Edits to a nanobody designed against a Castellaniella ferredoxin

The starting design is a 115-residue nanobody (VHH) that sits against its target, a ferredoxin from an unclassified Castellaniella, mainly through its CDR2 and CDR3 loops. All structures and binding outcomes described here are computed, and none is measured.

Target sequence: MYIILTSKPGVYSATIRIGGTPIETYQYLFYGRCKAVFSLVRIDADIKIDIVEDTPPHIRNVVSSKFLDHFDTLDEARAELNHLVHFGGLDAVLQRCEPSGAVA

Starting nanobody: QVQLVESGGGLVQAGGSLRLSCAASGFTFSLATMAWYRQAPGKEREWVAAILILTGNTKYADSVKGRFTISRDNAKNTVYLQMNSLKPEDTAVYYCYVDFLFDYWGQGTQVTVSA

In silico complex, binder last:
Amino acid sequence: MYIILTSKPGVYSATIRIGGTPIETYQYLFYGRCKAVFSLVRIDADIKIDIVEDTPPHIRNVVSSKFLDHFDTLDEARAELNHLVHFGGLDAVLQRCEPSGAVA
Amino acid sequence: QVQLVESGGGLVQAGGSLRLSCAASGFTFSLATMAWYRQAPGKEREWVAAILILTGNTKYADSVKGRFTISRDNAKNTVYLQMNSLKPEDTAVYYCYVDFLFDYWGQGTQVTVSA
């Protein structure tokens, strides 16, 4: 199953330590500014996600992926990202980035 | 499409309470930061409270700390503002706001606090 891991520059950063395999990563650009970074992550079971707020005092929370939407297929997760682009109109761009070529 | 529907505004005497609701749809609720802003006549819109939906962490403007509580109901995709110990200076149009990937504003709900 798949989740969309989201980081929002200037708001919070989301990372995983174990249990998920990042497949594709995208930057969401609105008027040329990165408003979000999305990672499509394959998981076999729910995982722990570290959420660190980007402003002092940089509050850290551990959040279970069970609170995120799950997708049965990668194509369903991609469809959700494409849906998000349509809300941004012509001024929104979704750009694939690392690890689109799979660094490993 | 994104929709934000505010409700719960009205007229209340000083010291009273109101609960505002903002029902949200058309976006991934869990990934949003949601907030309440207010605008009194002749003043700039000011931030009141915010909640990071993913963590449930909240922040408040100093003018409302201890009197207002922002909360969420993830099953209903709804954010609330519980306003207690209301003062005449709390009189404003209250706006629901979402920062998901873009800014969306509700239409506003009027809160009037009489002396």
């Amino acid at each position: 199953m798949y989740i969309i891991l989201t980081s929002k520059p200037g708001v919070y950063s989301a990372t995983i330590r174990i249990g998920g395999t990042p497949i594709e990563t995208y930057q969401y650009l609105f008027y040329g500014r990165c408003k979000a970074v999305f990672s499509l992550v394959r998981i076999d079971a729910d995982i722990k996600i570290d959420i660190v707020e980007d402003t002092p005092p940089h509050i850290r929370n551990v959040v279970s992926s069970k609170f995120l939407d799950h997708f049965d297929t990668l194509d369903e997760a991609r469809a959700e990202l494409n849906h998000l682009v349509h809300f941004g109109g012509l001024d929104a761009v979704l750009q694939r980035c690392e690890p689109s070529g799979a660094v490993a | 499409q994104v929709q934000l529907v505010e409700s719960g505004g009205g007229l209340v005497q000083a010291g009273g309470s109101l609960r505002l609701s903002c029902a949200a749809s058309g976006f991934t609720f869990s990934l949003a930061t949601m907030a309440w802003y207010r605008q009194a006549p002749g003043k700039e819109r000011e931030w009141v409270a915010a909640i990071l939906i993913l963590t449930g962490n909240t922040k408040y403007a100093d003018s409302v700390k201890g009197r207002f509580t922002i909360s969420r109901d993830n099953a209903k995709n709804t954010v609330y503002l519980q306003m207690n110990s209301l003062k005449p200076e709390d009189t404003a149009v209250y706006y629901c706001y979402v920062d998901f990937l873009f800014d969306y504003w509700g239409q506003g709900t009027q809160v009037t606090v009489s002396a």

Residues are numbered sequentially along each chain, without an antibody numbering scheme. In the binder's CDR2, L52 rests against target Y12, L54 against target I51 and V63, and T55 against target I51 and N61. Binder N57 hydrogen-bonds to target E53 and N61, and binder K59 forms a salt bridge with that same E53. In CDR3, D99 makes a backbone hydrogen bond with target K8, F100 meets target L84, L101 nestles among target Y28, F38 and L84, and F102 lies against target F87.

Each mutant is made from, and compared with, the parent sequence, meaning the best design so far. Edits are always in the binder.

1. Q: L52I moves the branch point of a CDR2 side chain that rests against target Y12. How does the mutant fare?
A: It outperforms the starting design in silico, and L52I is carried forward. I52 keeps target Y12 and adds target V11 and E53, while binder L101 gains a backbone hydrogen bond to target Y28. Branching closer to the backbone probably suits this strand surface.

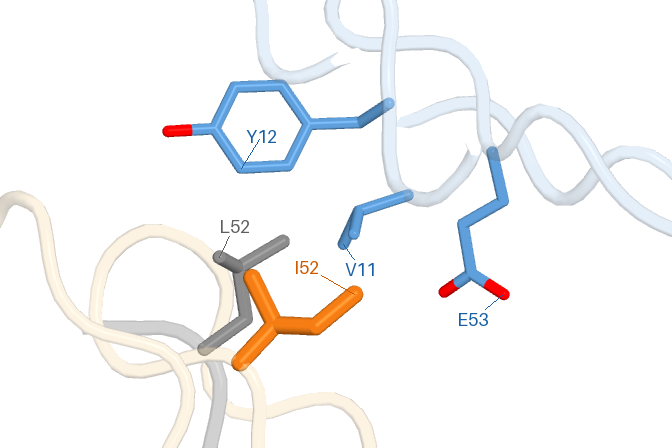
L52I is shown with the old side chain in gray, the new one in orange, and target V11, Y12 and E53 in blue. Each close-up shows one of several predicted models, with close polar atoms joined by dashes; some don't hold up in repeat predictions, and the text doesn't count them.

2. Q: D99Y and F102Y put tyrosines into CDR3. In the parent sequence, D99 has a backbone hydrogen bond with target K8 and a salt bridge with target K35, and F102 touches target F87. What happens?
A: The modelled interface deteriorates, so neither edit is kept. Y99 retains the backbone bond but merely leans on target K35. Y102 meets target F30 and hydrogen-bonds to the backbone of target F87 and G88, while binder L101 loses its bond to target Y28. The lost charge pair may matter, though the edits cannot be judged separately.

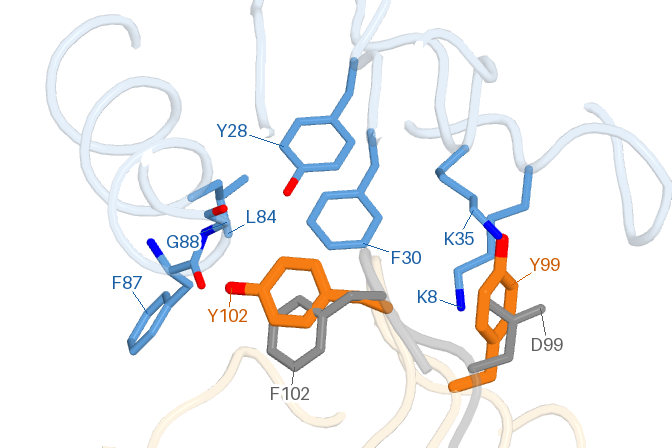
D99Y and F102Y appear with target residues including K8, F30, K35, F87 and G88.

3. Q: L54T makes a CDR2 residue touching target Y12 and I51 smaller and more polar, while F102Y adds a hydroxyl to the ring beside target F87. What is the result?
A: The mutant underperforms badly in silico and is dropped. It has no reliable placement on the target, so contacts cannot explain the result. Less hydrophobic surface at position 54 is a possible cause, but the tyrosine could also contribute.

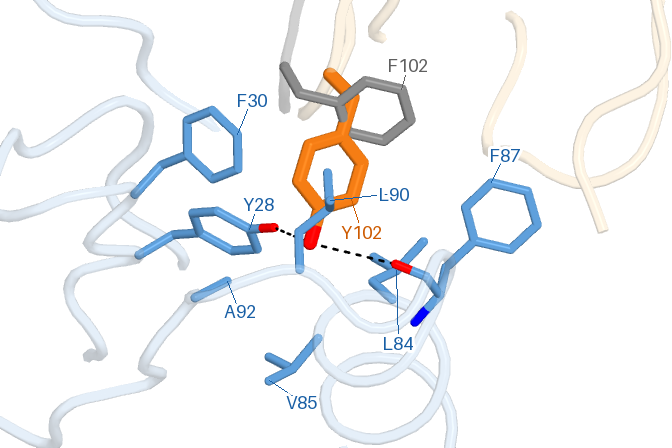
F102Y is drawn with target residues including Y28, F30, L84 and F87.

4. Q: L31Y enlarges a CDR1 residue that has a backbone hydrogen bond with target K8, and D103Q neutralizes a CDR3 residue salt-bridged to target K35. How does this compare with the parent sequence?
A: It is a poorer predicted binder and is set aside. Y31 touches target L84 but lacks the backbone bond, and Q103 finds no lasting partner. Binder F102 gains contact with target Y28, but the links from binder L54, D99 and L101 to target Y12, K35 and Y28, respectively a packing contact, a salt bridge and a hydrogen bond, disappear. Leaving target K35 without its acidic partners is plausibly part of the cost.

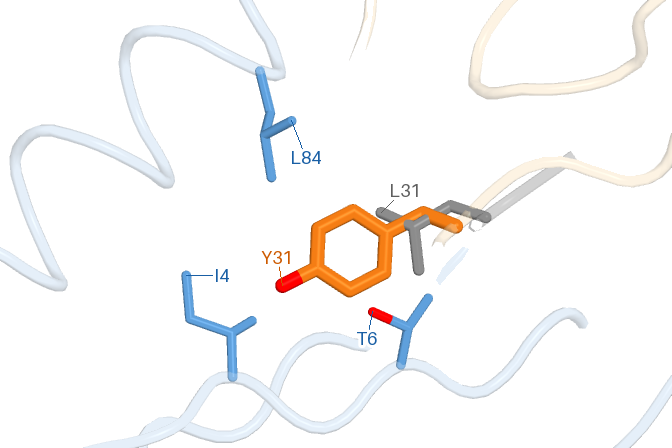
L31Y is shown beside target I4, T6 and L84.

5. Q: L54Y and D103Y place aromatic rings where leucine touches target Y12 and I51 and aspartate pairs with target K35. What follows?
A: The modelled interface deteriorates sharply, and the parent sequence stands. No dependable binding pose emerges. Crowding at position 54, loss of charge at position 103, or both could be responsible.

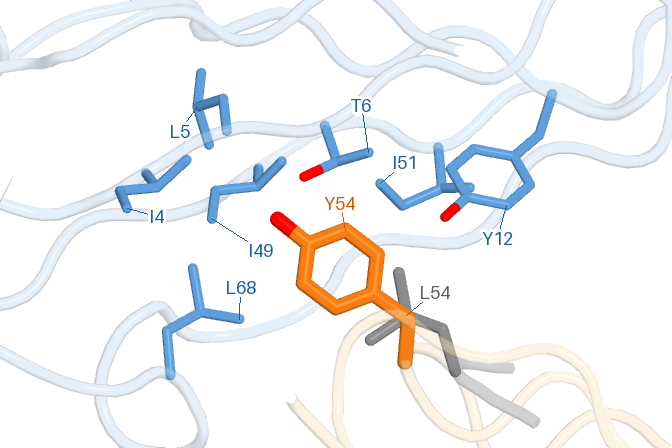
L54Y appears among target residues including T6, Y12, I51 and L68.

6. Q: L54I reshapes the side chain against target Y12 and I51, and F102Q replaces the ring against target F87 with an amide. How does the pair perform?
A: The mutant is a better predicted binder, and both edits join the parent sequence. I54 touches target Y12, while Q102 lies against target F30 and hydrogen-bonds to the backbone of target F87. Binder L101 loses its bond to target Y28. Glutamine may suit a spot offering both a ring and exposed backbone, but Y102 makes similar contacts in mutant 2, and neither edit can take the credit alone.

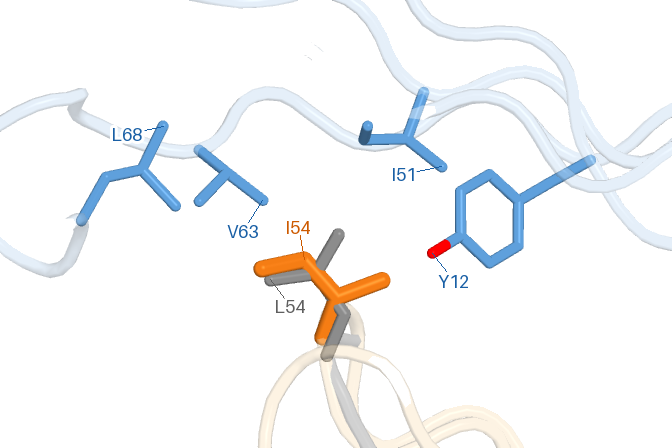
L54I is drawn with target Y12, I51, V63 and L68.

7. Q: N57H puts an imidazole ring in place of the CDR2 amide that hydrogen-bonds to target E53 and N61. What is the effect?
A: The mutant underperforms in silico, so N57 stays. H57 still bonds to target E53 and rests against both it and target I59, but the bond to target N61 is gone. The added packing apparently does not make up for asparagine's bridge between polar neighbors.

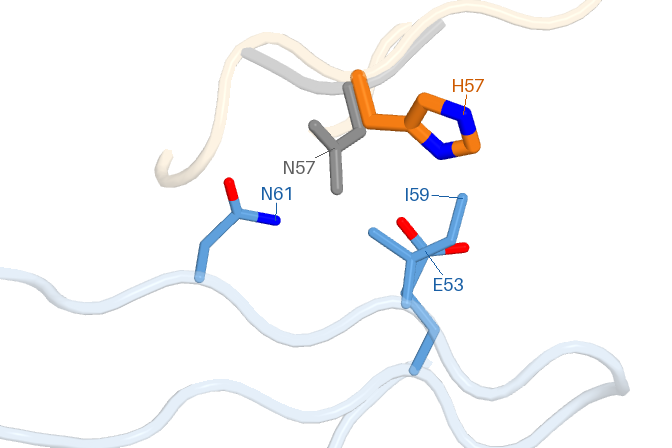
N57H is shown with target E53, I59 and N61.

8. Q: L101E introduces a carboxylate at the CDR3 position lying among target Y28, F38 and L84. How does the interface respond?
A: The modelled interface deteriorates severely, and the edit is discarded. The nanobody cannot be placed with confidence. A likely reason is the cost of stripping water from a charge to bury it among hydrophobic side chains.

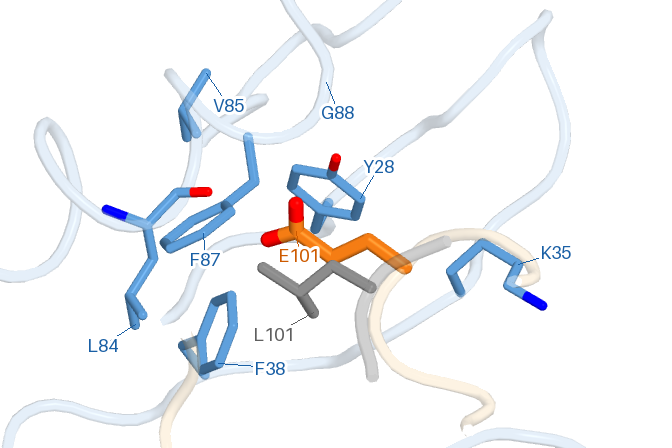
L101E is laid onto the parent sequence's pose, with target residues including Y28, F38, L84 and F87.

9. Q: L31S shrinks a residue now touching target T6 and L84, and D99P replaces an aspartate paired with target K35. Both original residues also have backbone hydrogen bonds with target K8. What comes of these edits?
A: A far poorer predicted binder results, and neither edit is kept. Its pose is too uncertain to read contacts from. Serine offers less packing surface, while proline removes both a charge and a backbone NH and restricts the loop, so either could be at fault.

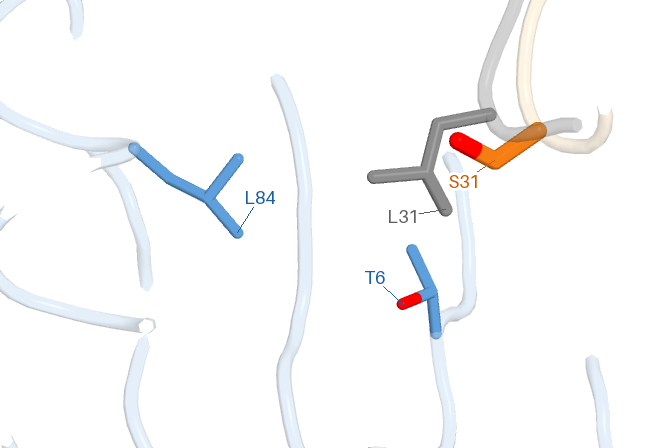
L31S is overlaid on the parent sequence's pose beside target T6 and L84.

10. Q: D99E keeps the charge but lengthens the residue that has a backbone bond with target K8 and a salt bridge with target K35. How does it fare?
A: It underperforms the parent sequence in silico, and aspartate remains. E99 holds the backbone bond, but its salt bridge moves from target K35 to target K8. This suggests that the placement of the charge matters as well as its sign.

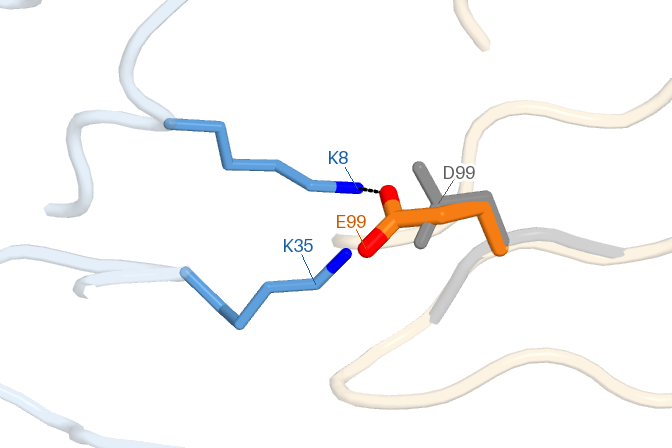
D99E appears with target K8 and K35.

11. Q: L101M puts an unbranched, sulfur-containing side chain where leucine meets target Y28, F38 and L84. What happens?
A: The modelled interface improves, and L101M is carried forward. M101 keeps those neighbors, reaches target F87 and restores the backbone hydrogen bond to target Y28. Methionine's length and flexibility probably let it follow this hydrophobic patch more closely, without the charge that glutamate brings.

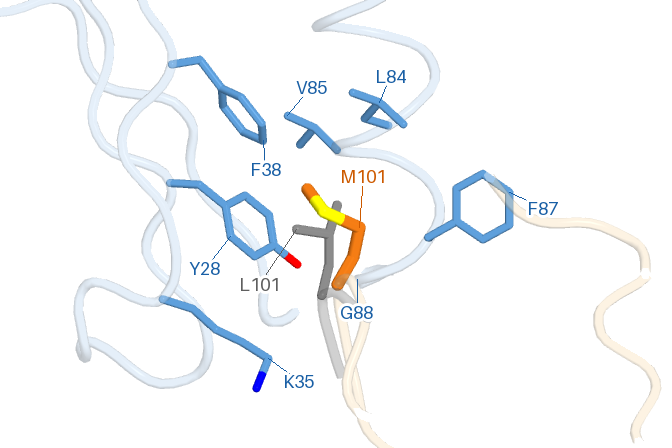
L101M is shown among target residues including Y28, F38, L84 and F87.

12. Q: G26S adds a side chain to a CDR1 glycine that only grazes target F87, and D103N turns an acid paired with target K35 into an amide. What is the outcome?
A: The mutant underperforms by a wide margin in silico and is dropped. S26 has no persistent contact, N103 makes a hydrogen bond to target K35 in place of the salt bridge, and binder I54 loses a contact that it has with target V63 in the parent sequence. The lost charge echoes mutant 4, although losing glycine's backbone freedom may also matter.

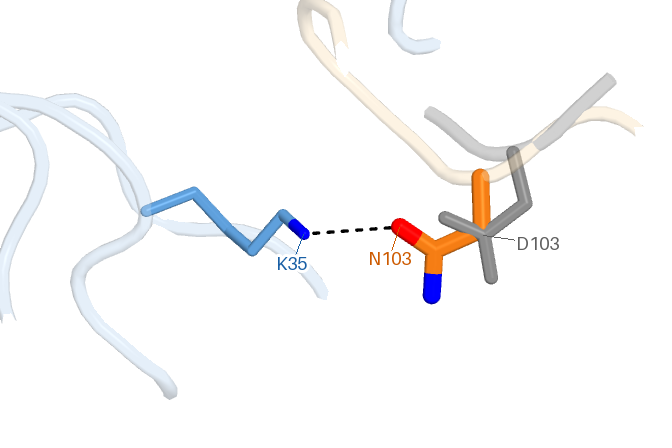
D103N is drawn next to target K35.

13. Q: D99E is now made in the parent sequence carrying M101, where D99 still bonds to target K8 and pairs with target K35. What does it do here?
A: It gives a much poorer predicted binder, with no trustworthy pose, and is not kept. The direction matches mutant 10, again suggesting that aspartate's shorter reach fits best. Contacts do not explain why the penalty is larger.

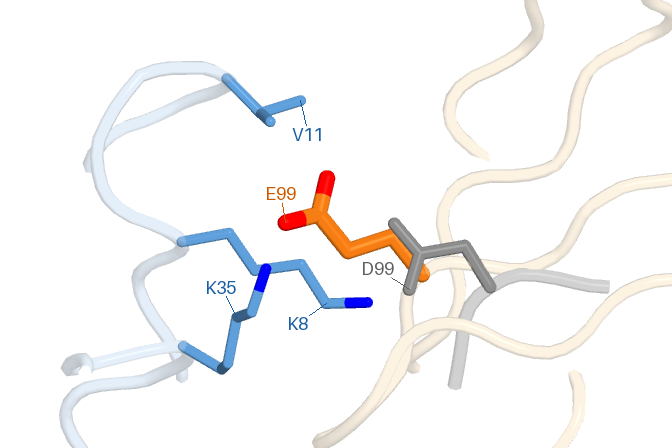
D99E is shown with target K8, V11 and K35.

14. Q: Y104W enlarges an aromatic residue at the end of CDR3 that just brushes target F87. How does the mutant compare?
A: It performs about the same in silico, and the parent sequence is retained. W104 does settle against target F87, so an added contact need not improve predicted binding. The position may be too peripheral to count for much.

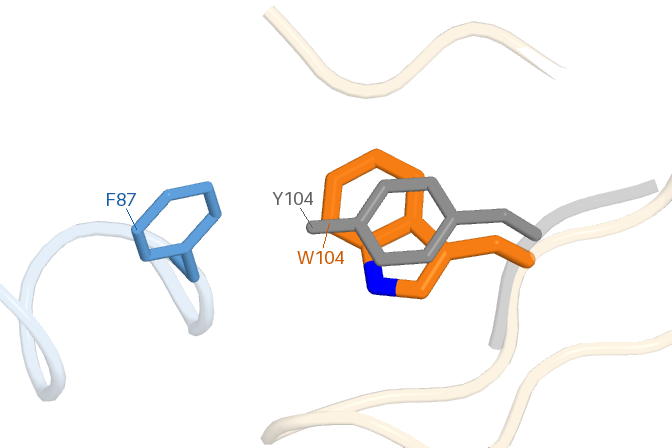
Y104W appears beside target F87.

15. Q: I52E places an acid at the CDR2 position touching target V11, Y12 and E53. What results?
A: The modelled interface deteriorates greatly, and I52 stays. No convincing arrangement of the complex is found. Glutamate probably gives up hydrophobic packing while bringing a negative charge close to target E53.

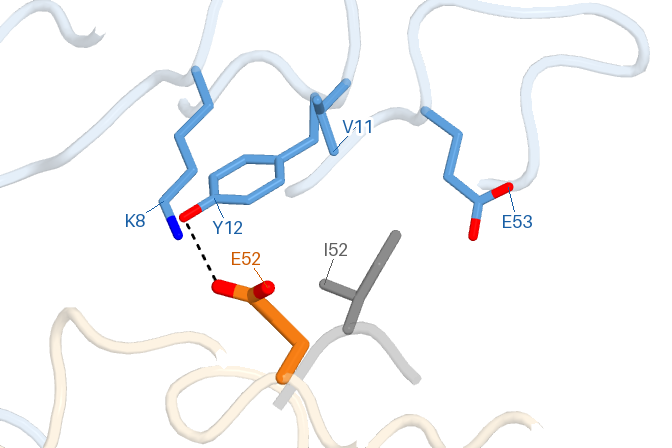
I52E is drawn with target K8, V11, Y12 and E53.

16. Q: T33F puts a large ring at a CDR1 position in only faint contact with target K8 and V11. What is its effect?
A: The mutant is a far poorer predicted binder and is set aside. F33 lies against target V11, and the bonding around target K8 rearranges: binder D99 gains a salt bridge and binder F100 a backbone hydrogen bond, while binder L31 loses its backbone bond. The bulk may displace CDR1, though the contacts alone do not account for so large a drop.

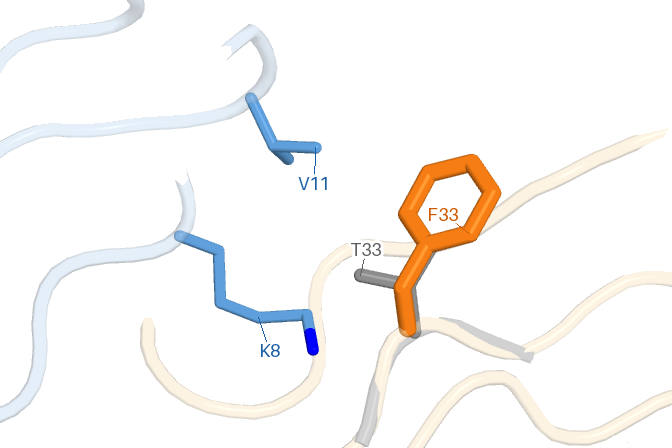
T33F is shown with target K8 and V11.

17. Q: I54P substitutes proline for the CDR2 isoleucine that now touches target Y12, I51 and V63. How does it perform?
A: It underperforms heavily in silico, lacks a well-defined pose and is not kept. Proline may distort the loop, and it probably cannot fill the space that leucine or isoleucine occupies.

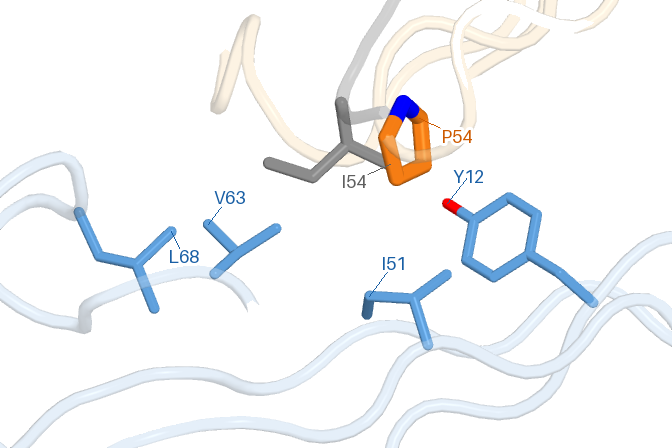
I54P appears with target Y12, I51, V63 and L68.

The best design overall is mutant 11, which carries L52I, L54I, L101M and F102Q. It is a far better predicted binder than the starting design, and its interface is modelled with confidence.

Final nanobody: QVQLVESGGGLVQAGGSLRLSCAASGFTFSLATMAWYRQAPGKEREWVAAIIIITGNTKYADSVKGRFTISRDNAKNTVYLQMNSLKPEDTAVYYCYVDFMQDYWGQGTQVTVSA

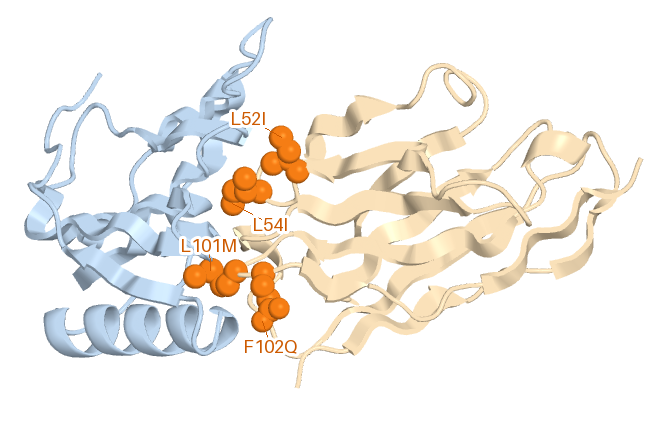
The whole final complex is shown with the target in pale blue, the binder in pale orange and the side chains that differ from the start as orange spheres.

What this target wants from a binder

On the target strands bearing V11, Y12, I51 and V63, the predictions favor medium-sized aliphatic side chains in CDR2. Isoleucine at binder position 52 helps on its own, while isoleucine at 54 is supported only together with F102Q. Beside them, the favored design keeps binder T55 against target I51 and N61, binder N57 bridging target E53 and N61, and binder K59 paired with target E53.

At the hydrophobic patch of target Y28, F38, L84 and F87, the predictions favor a flexible nonpolar residue at binder position 101, with methionine the best of those tried. Binder V2, F27, L31 and F100 add packing around target L84 and F87, and binder Q102 meets target F30 and the backbone of target F87. The predictions also favor keeping aspartates at binder positions 99 and 103 to pair with target K35, along with the backbone hydrogen bonds from binder L31 and D99 to target K8.

Single edits argue against glutamate at binder positions 52, 99 and 101, proline at 54, histidine at 57 and phenylalanine at 33. Paired edits suggest, less firmly, avoiding neutral residues at 99 and 103, threonine or tyrosine at 54, tyrosine at 102, and replacements for G26 or L31. Overall, the predictions favor modest changes of shape at the hydrophobic positions, with the acid and lysine pairs left intact.